Changing a minibinder against an AraC/XylS-type helix-turn-helix domain

The target was the HTH AraC/XylS-type domain of a protein from Hungatella hathewayi. Its site was a patch of helices and connecting loops in the C-terminal part of the chain, faced by a helical minibinder of 75 residues. All structures and shifts in binding described here came from computation, and none from experiment.

Target sequence: MCRMTPRNKNSLIKKAVLLIQQNYSEDIGLEWLAGKLWVNSSYLSRLFSQEIGQSLTAYINQYRIEQAKRMISGSNMKLYEVAEKTGFSSSIVFSSVFKKITGETPTEYKKRML

Starting binder: GSSGSAEELRERAEKMIDEAMKKADDEEQERIEKAIEMGLEDLEAFEEYMETSGIDSEIMQALYQYFMLEDEDND

Predicted complex (target, then binder):
């Protein structure tokens, strides 16, 4: 809610978030997003950090991990398949980011959710 | 240095591990996933797990290369 300072280009950031949520499983990043939104990538990066409170990369990773948690708790999917379907480049990268964001490994999370 | 950097060797190992995951049966995949998680958490735990893991020797070598490889002391 930006009641006091609406000049922050809220519609641009809303579009960026929607694009991320619709495409997170693909190879997306700053340049791809800036191209989709027809804006300078450095400008988008700074505005995104300012408005969301974290970097674009961190936001994408967090969204991917939230989707991964749903896949792990809601299915019998193998963890390497979860990594692939959430857009991570490898199983090791997936496990690393998952632990960094959630504080536990994907296997620990899966056991907790049973 | 005279050989590939530790980073390059780890990248090769990472690719080998992912290829192996796609080809491994369900039990091997679970063992490899656990090894990865151990290596990310604590190298001592990783080494203990690897001694009894039952992971295929080629995949074990890649896991050791990824997690345990140090740069050679040539410089």

Every residue numbered above 75 below belongs to the target, and the rest to the binder. At the start, binder helix 1 lay against Tyr80, Ser90 and Ser91, helix 2 ran from Lys78 across Ile92 to Thr107, and helix 4 touched Ile92. Each candidate was made from the best design so far and compared with it.

The first candidate, Glu41Pro in helix 2, was predicted to bind worse. Glu41 had sat near the like-charged Glu108 of the target, but with proline the model could not place the binder reliably. Proline lacks a backbone NH, and disturbing the helix here may have cost more than removing the repulsion saved.

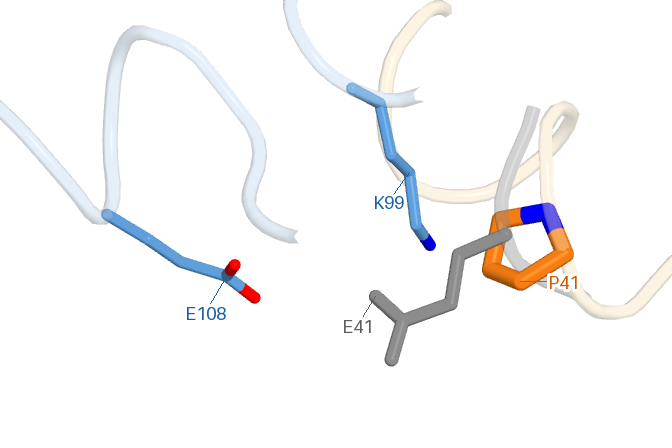
Glu41Pro near Lys99 and Glu108, with the old side chain in gray, the new one in orange and target residues in blue. Here and below, any dashes link polar atoms that lie close in one sampled model; only those that persist from model to model count as bonds in the text.

Leu40Glu, also in helix 2, ranked about level. Leucine had rested on the target's Ser95 and Ser96, whereas glutamate kept only Ser96, and the binder shifted. Glu30 gained contact with Thr107 and a salt bridge to Lys111, and Glu33 hydrogen-bonded to Thr105. Meanwhile Asp26 lost its salt bridge to Lys78, and Glu37 lost some of its hold on Thr105 and Thr107. The gains and losses seemed to cancel, and the starting design was kept.

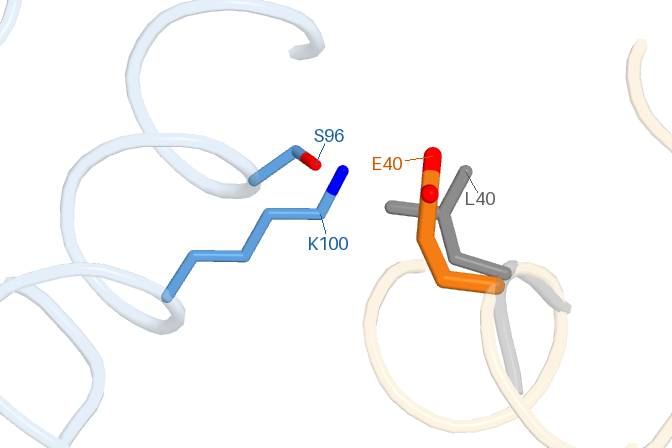
Leu40Glu beside Ser96 and Lys100, with the old binder superposed on the new pose.

Asp18Asn in helix 1, together with Tyr66Glu in helix 4, was inferior by the score. Asp18 had touched the target's Ser90 and hydrogen-bonded to the Ser91 backbone, while Tyr66 had covered Ile92. No dependable complex emerged. Placing a charge against isoleucine and weakening a hydrogen-bond acceptor were both plausible costs, but they could not be separated.

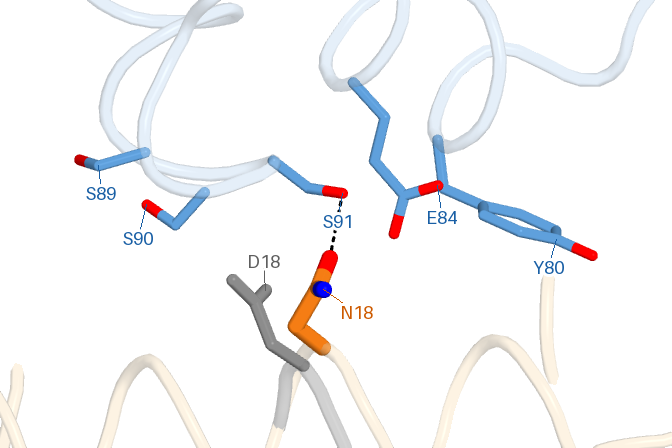
Asp18Asn near Ser89, Ser90 and Ser91.

Pairing Glu37Pro with Glu41Tyr in helix 2 left predicted binding about the same. Glu37 had hydrogen-bonded to the target's Thr105 and Thr107, while proline merely leaned on Thr105. Tyr41 removed the like charge near Glu108 and lay against Lys99. One change may have offset the other, and neither was carried forward.

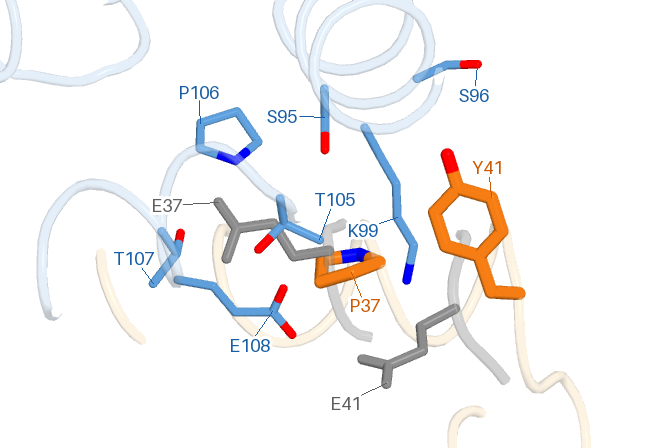
Glu37Pro and Glu41Tyr near Lys99, Thr105, Thr107 and Glu108.

With Glu14Gln in helix 1 and Glu33Tyr in helix 2, the candidate ranked higher. Gln14 touched and hydrogen-bonded to the target's Ser90 just as glutamate had. Tyr33 preserved the contact with Leu79 and the hydrogen bond to its backbone, and also reached Tyr80 and Ser91, hydrogen-bonding to the latter. A ring with a hydroxyl seemed suited to this partly oily, partly polar surface, although the pair did not isolate its effect. This became the best design so far.

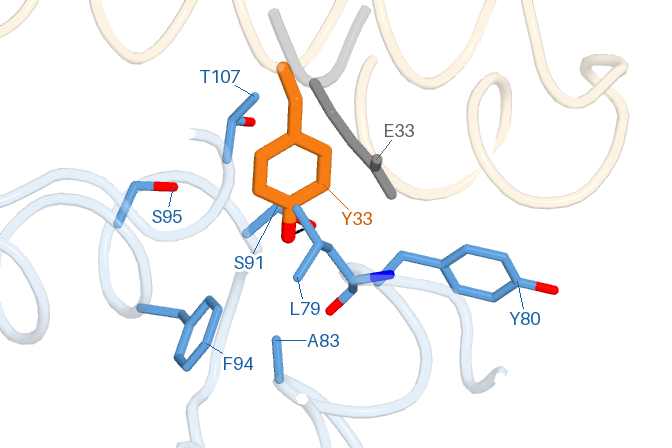
Glu33Tyr among Leu79, Tyr80, Ser91 and Ser95.

Met21Tyr in helix 1 was much less likely to bind, by the model. Methionine had lain against the target's Tyr80, and the tyrosine version could not be positioned with confidence. A flexible chain may have fitted beside that ring more easily than a second, rigid ring could.

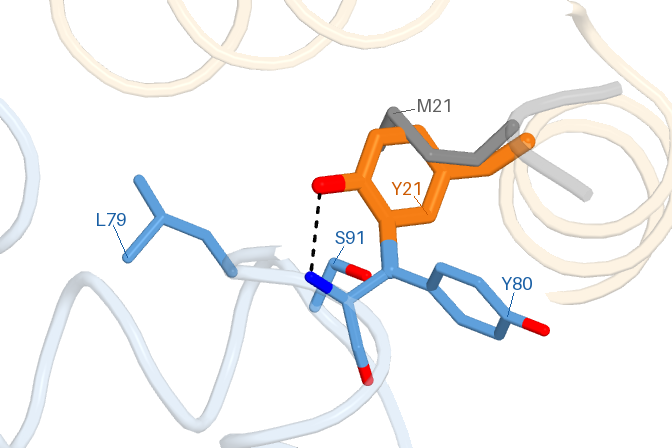
Met21Tyr near Leu79, Tyr80 and Ser91.

Leu40Phe with Glu41Gln was expected to reduce affinity. In the best design so far, Leu40 rested on the target's Ser95 and Ser96, and Glu41 now formed a salt bridge with Lys99. The candidate gave no trustworthy arrangement. Extra bulk against the serines, loss of the charge pair, or both might have been responsible.

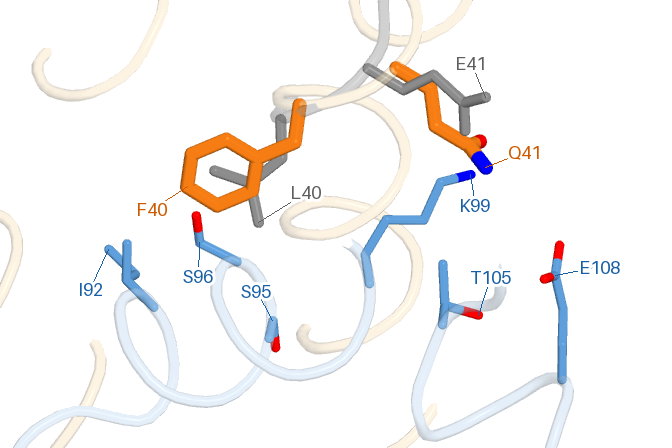
Leu40Phe and Glu41Gln near Ser95, Ser96 and Lys99.

The combination of Glu37Thr and Leu40Tyr ranked far lower. Glu37 had contacted the target's Thr105 and hydrogen-bonded to Thr107, including its backbone, and Leu40 had covered Ser95 and Ser96. Again the binder's placement was uncertain. Threonine may have been too short to reach the loop, or tyrosine too large for the helix face.

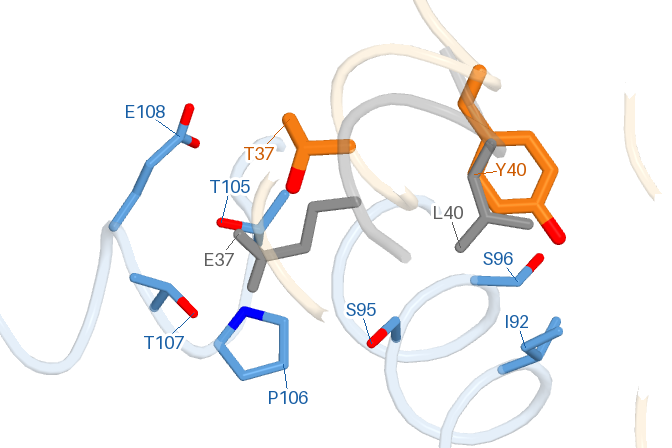
Glu37Thr and Leu40Tyr near Ser95, Ser96, Thr105 and Thr107.

For Ile17Met in helix 1, the prediction was weaker binding. Isoleucine had only grazed the target's Ile92, whereas methionine made fuller contact, so the contacts did not explain the result.

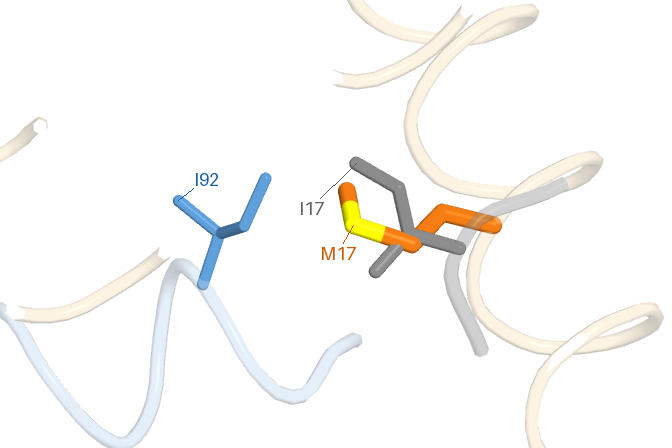
Ile17Met beside Ile92.

Asp18Phe proved inferior by the score. Aspartate had touched the target's Ser90 and hydrogen-bonded to Ser91, including its backbone. Phenylalanine spread over Glu84, Ser89, Ser90 and Ser91 but could form no such bonds. Nearby, Tyr33 traded its packing on Tyr80 for a hydrogen bond to that residue's backbone. This polar patch apparently valued a hydrogen-bond acceptor above broader nonpolar cover.

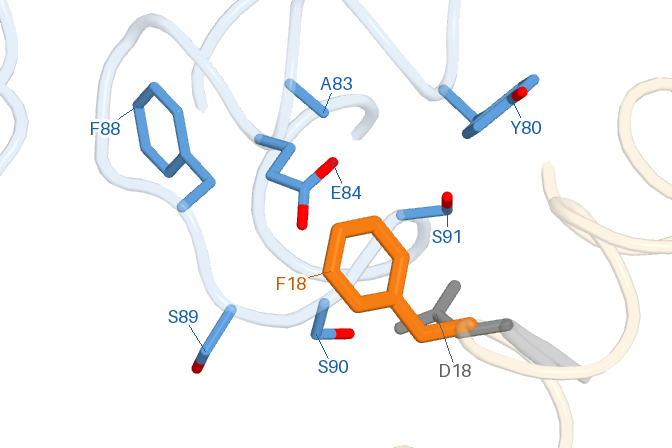
Asp18Phe among Glu84, Ser89, Ser90 and Ser91.

Tyr33His was predicted to bind worse. Histidine still touched the target's Leu79, but lost tyrosine's contacts with Tyr80 and Ser91 and its hydrogen bonds to Ser91 and the Leu79 backbone. The smaller ring probably lacked the reach. As a single change, this supported a contribution from Tyr33 itself.

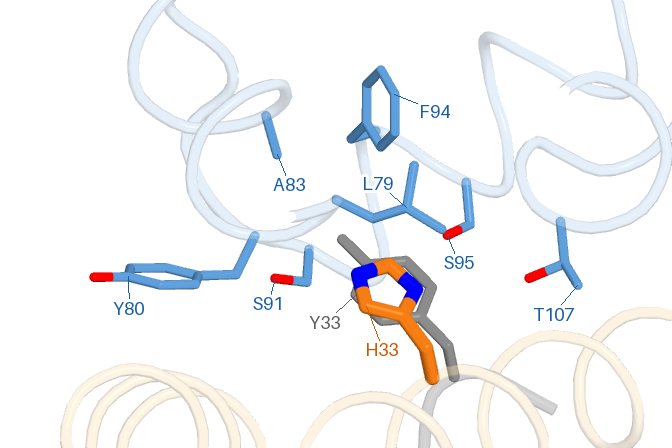
Tyr33His among Leu79, Tyr80 and Ser91.

Tyr33Leu together with Leu40His was expected to reduce affinity sharply. The pair removed the tyrosine spanning the target's Leu79, Tyr80 and Ser91, along with the leucine on Ser95 and Ser96, and no convincing complex formed in the model. Leucine had no hydroxyl to offer at position 33, and histidine put a polar ring at 40, but their shares in the loss were unknown.

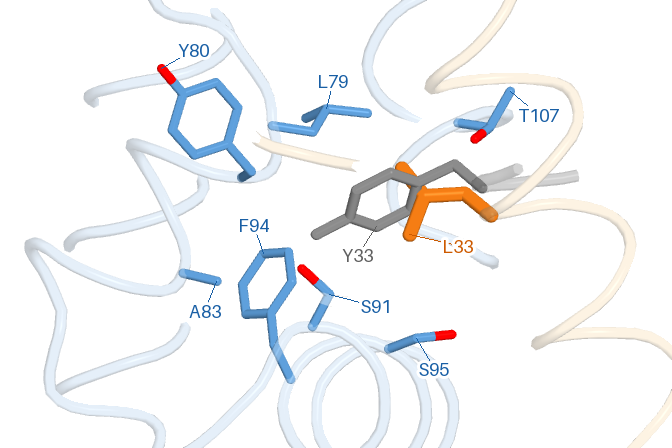
Tyr33Leu near Leu79, Tyr80 and Ser91.

Gln14Ala was much more likely to bind, by the model. Glutamine had touched and hydrogen-bonded to the target's Ser90, while alanine only brushed Ser90 and Ile92. Elsewhere, Tyr33 gained a hydrogen bond to Ser95 and gave up its contact with Tyr80, and Phe67 in helix 4 came to rest on Ile92. Trimming a long polar side chain may have let the binder settle more snugly, and alanine also favors helices. The candidate became the best design so far.

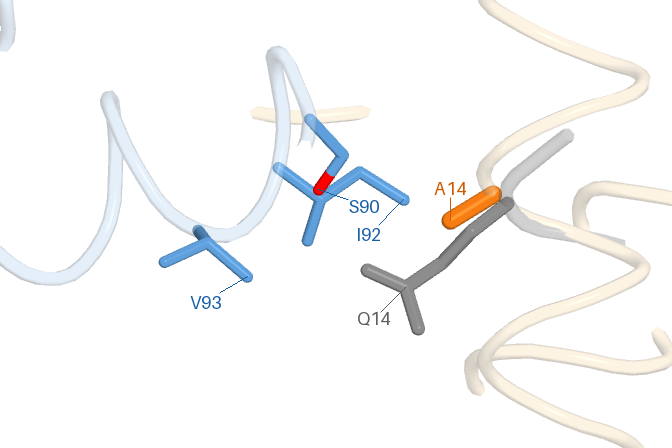
Gln14Ala near Ser90, Ile92 and Val93.

Met21Tyr, made on this Ala14 design, ranked far lower. Tyrosine lay on the target's Tyr80 as methionine had, and Glu41 gained contact with Lys99. Nothing in these contacts accounted for so large a drop.

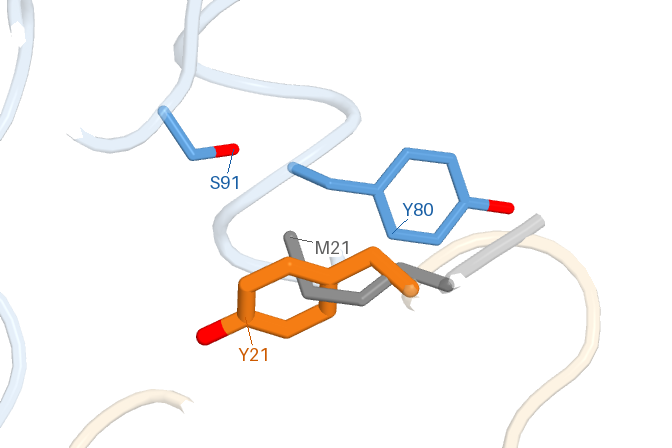
Met21Tyr beside Tyr80 and Ser91.

Leu40Gln was predicted to bind much worse. Leucine by now touched the target's Ile92 as well as Ser95 and Ser96. Glutamine kept the serines but exchanged packing on Ile92 for a hydrogen bond to its backbone, while Tyr33 regained Tyr80. The nonpolar contact was probably worth more than that bond in this pose. Glutamate had been tolerated here earlier, but in a different background and with the binder shifted.

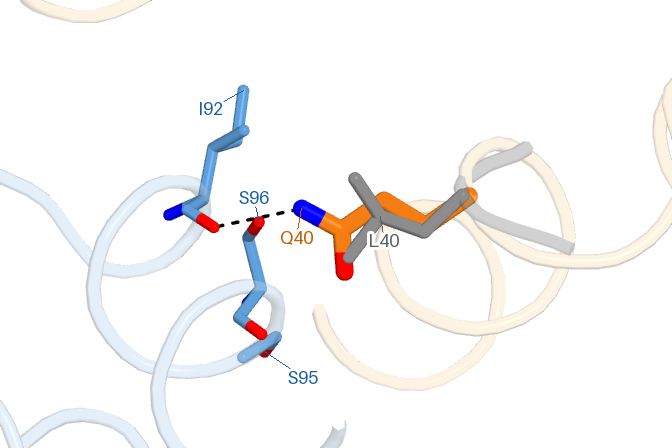
Leu40Gln near Ile92, Ser95 and Ser96.

Gln29Val in helix 2 was superior by the score. Glutamine had hydrogen-bonded to the target's Lys78 and touched Tyr80, and valine retained only the Tyr80 contact. A compact nonpolar group may have suited the aromatic ring better, while an exposed hydrogen bond, competing with water, was perhaps cheap to lose. This became the best design so far.

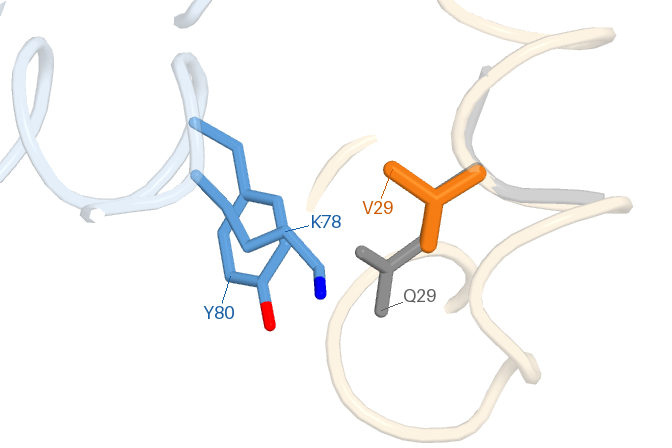
Gln29Val beside Lys78 and Tyr80.

Met21Tyr, introduced into the Val29 design, was far inferior by the score. Tyrosine kept methionine's contact with the target's Tyr80 and added Ser91. However, Lys22 lost its salt bridge to Glu84, Tyr33 lost its packing on Ser91, and Leu40 came away from Ile92. The bulky ring may have disturbed the wider fit, which would be consistent with its poor showing in the earlier backgrounds.

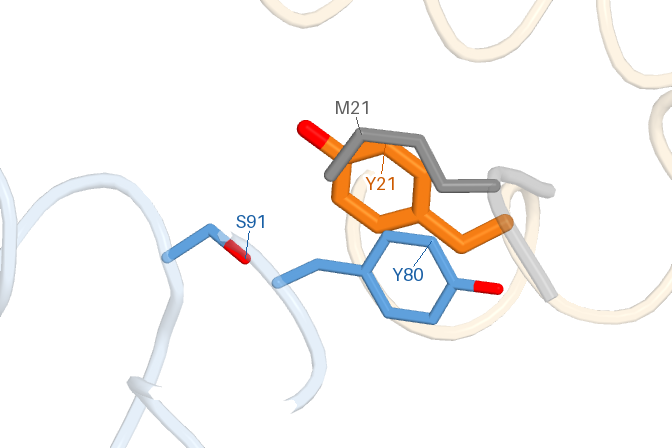
Met21Tyr next to Tyr80 and Ser91.

The best design overall carried Glu14Ala, Gln29Val and Glu33Tyr relative to the start. It ranked far higher than the starting binder, and its interface was predicted with confidence.

Final binder: GSSGSAEELRERAAKMIDEAMKKADDEEVERIYKAIEMGLEDLEAFEEYMETSGIDSEIMQALYQYFMLEDEDND

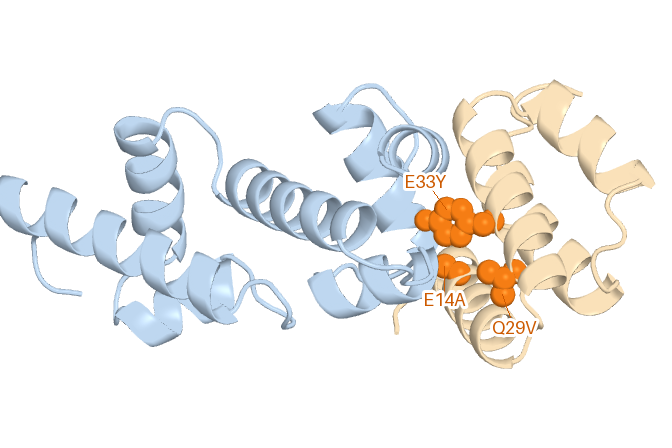
The final complex, with the target in pale blue, the binder in pale orange and the side chains that differ from the start as orange spheres.

Taken together, the predictions favored nonpolar cover for the target's Tyr80 and Ile92. Flexible Met21 and compact Val29 served Tyr80, while Ile36, Leu40, Tyr66 and Phe67 gathered around Ile92. Position 33 did best with tyrosine, long enough to touch Leu79 and Ser91 and hydrogen-bond to Ser95. Near Ser90, the model preferred a small alanine at 14 and a hydrogen-bonding aspartate at 18. Around this core, Glu37 hydrogen-bonded to Thr107, and Lys22, Asp26 and Glu41 paired with the target's Glu84, Lys78 and Lys99, although the individual worth of these links was not established.

The predictions argued against tyrosine at 21, phenylalanine at 18, methionine at 17, histidine at 33, glutamine at 40 and proline at 41. Rings at 40 also fared poorly, though only ever alongside another change. Added contact was no guarantee of better predicted binding, and side chains sized to their spot, with polar groups facing polar partners, were generally favored.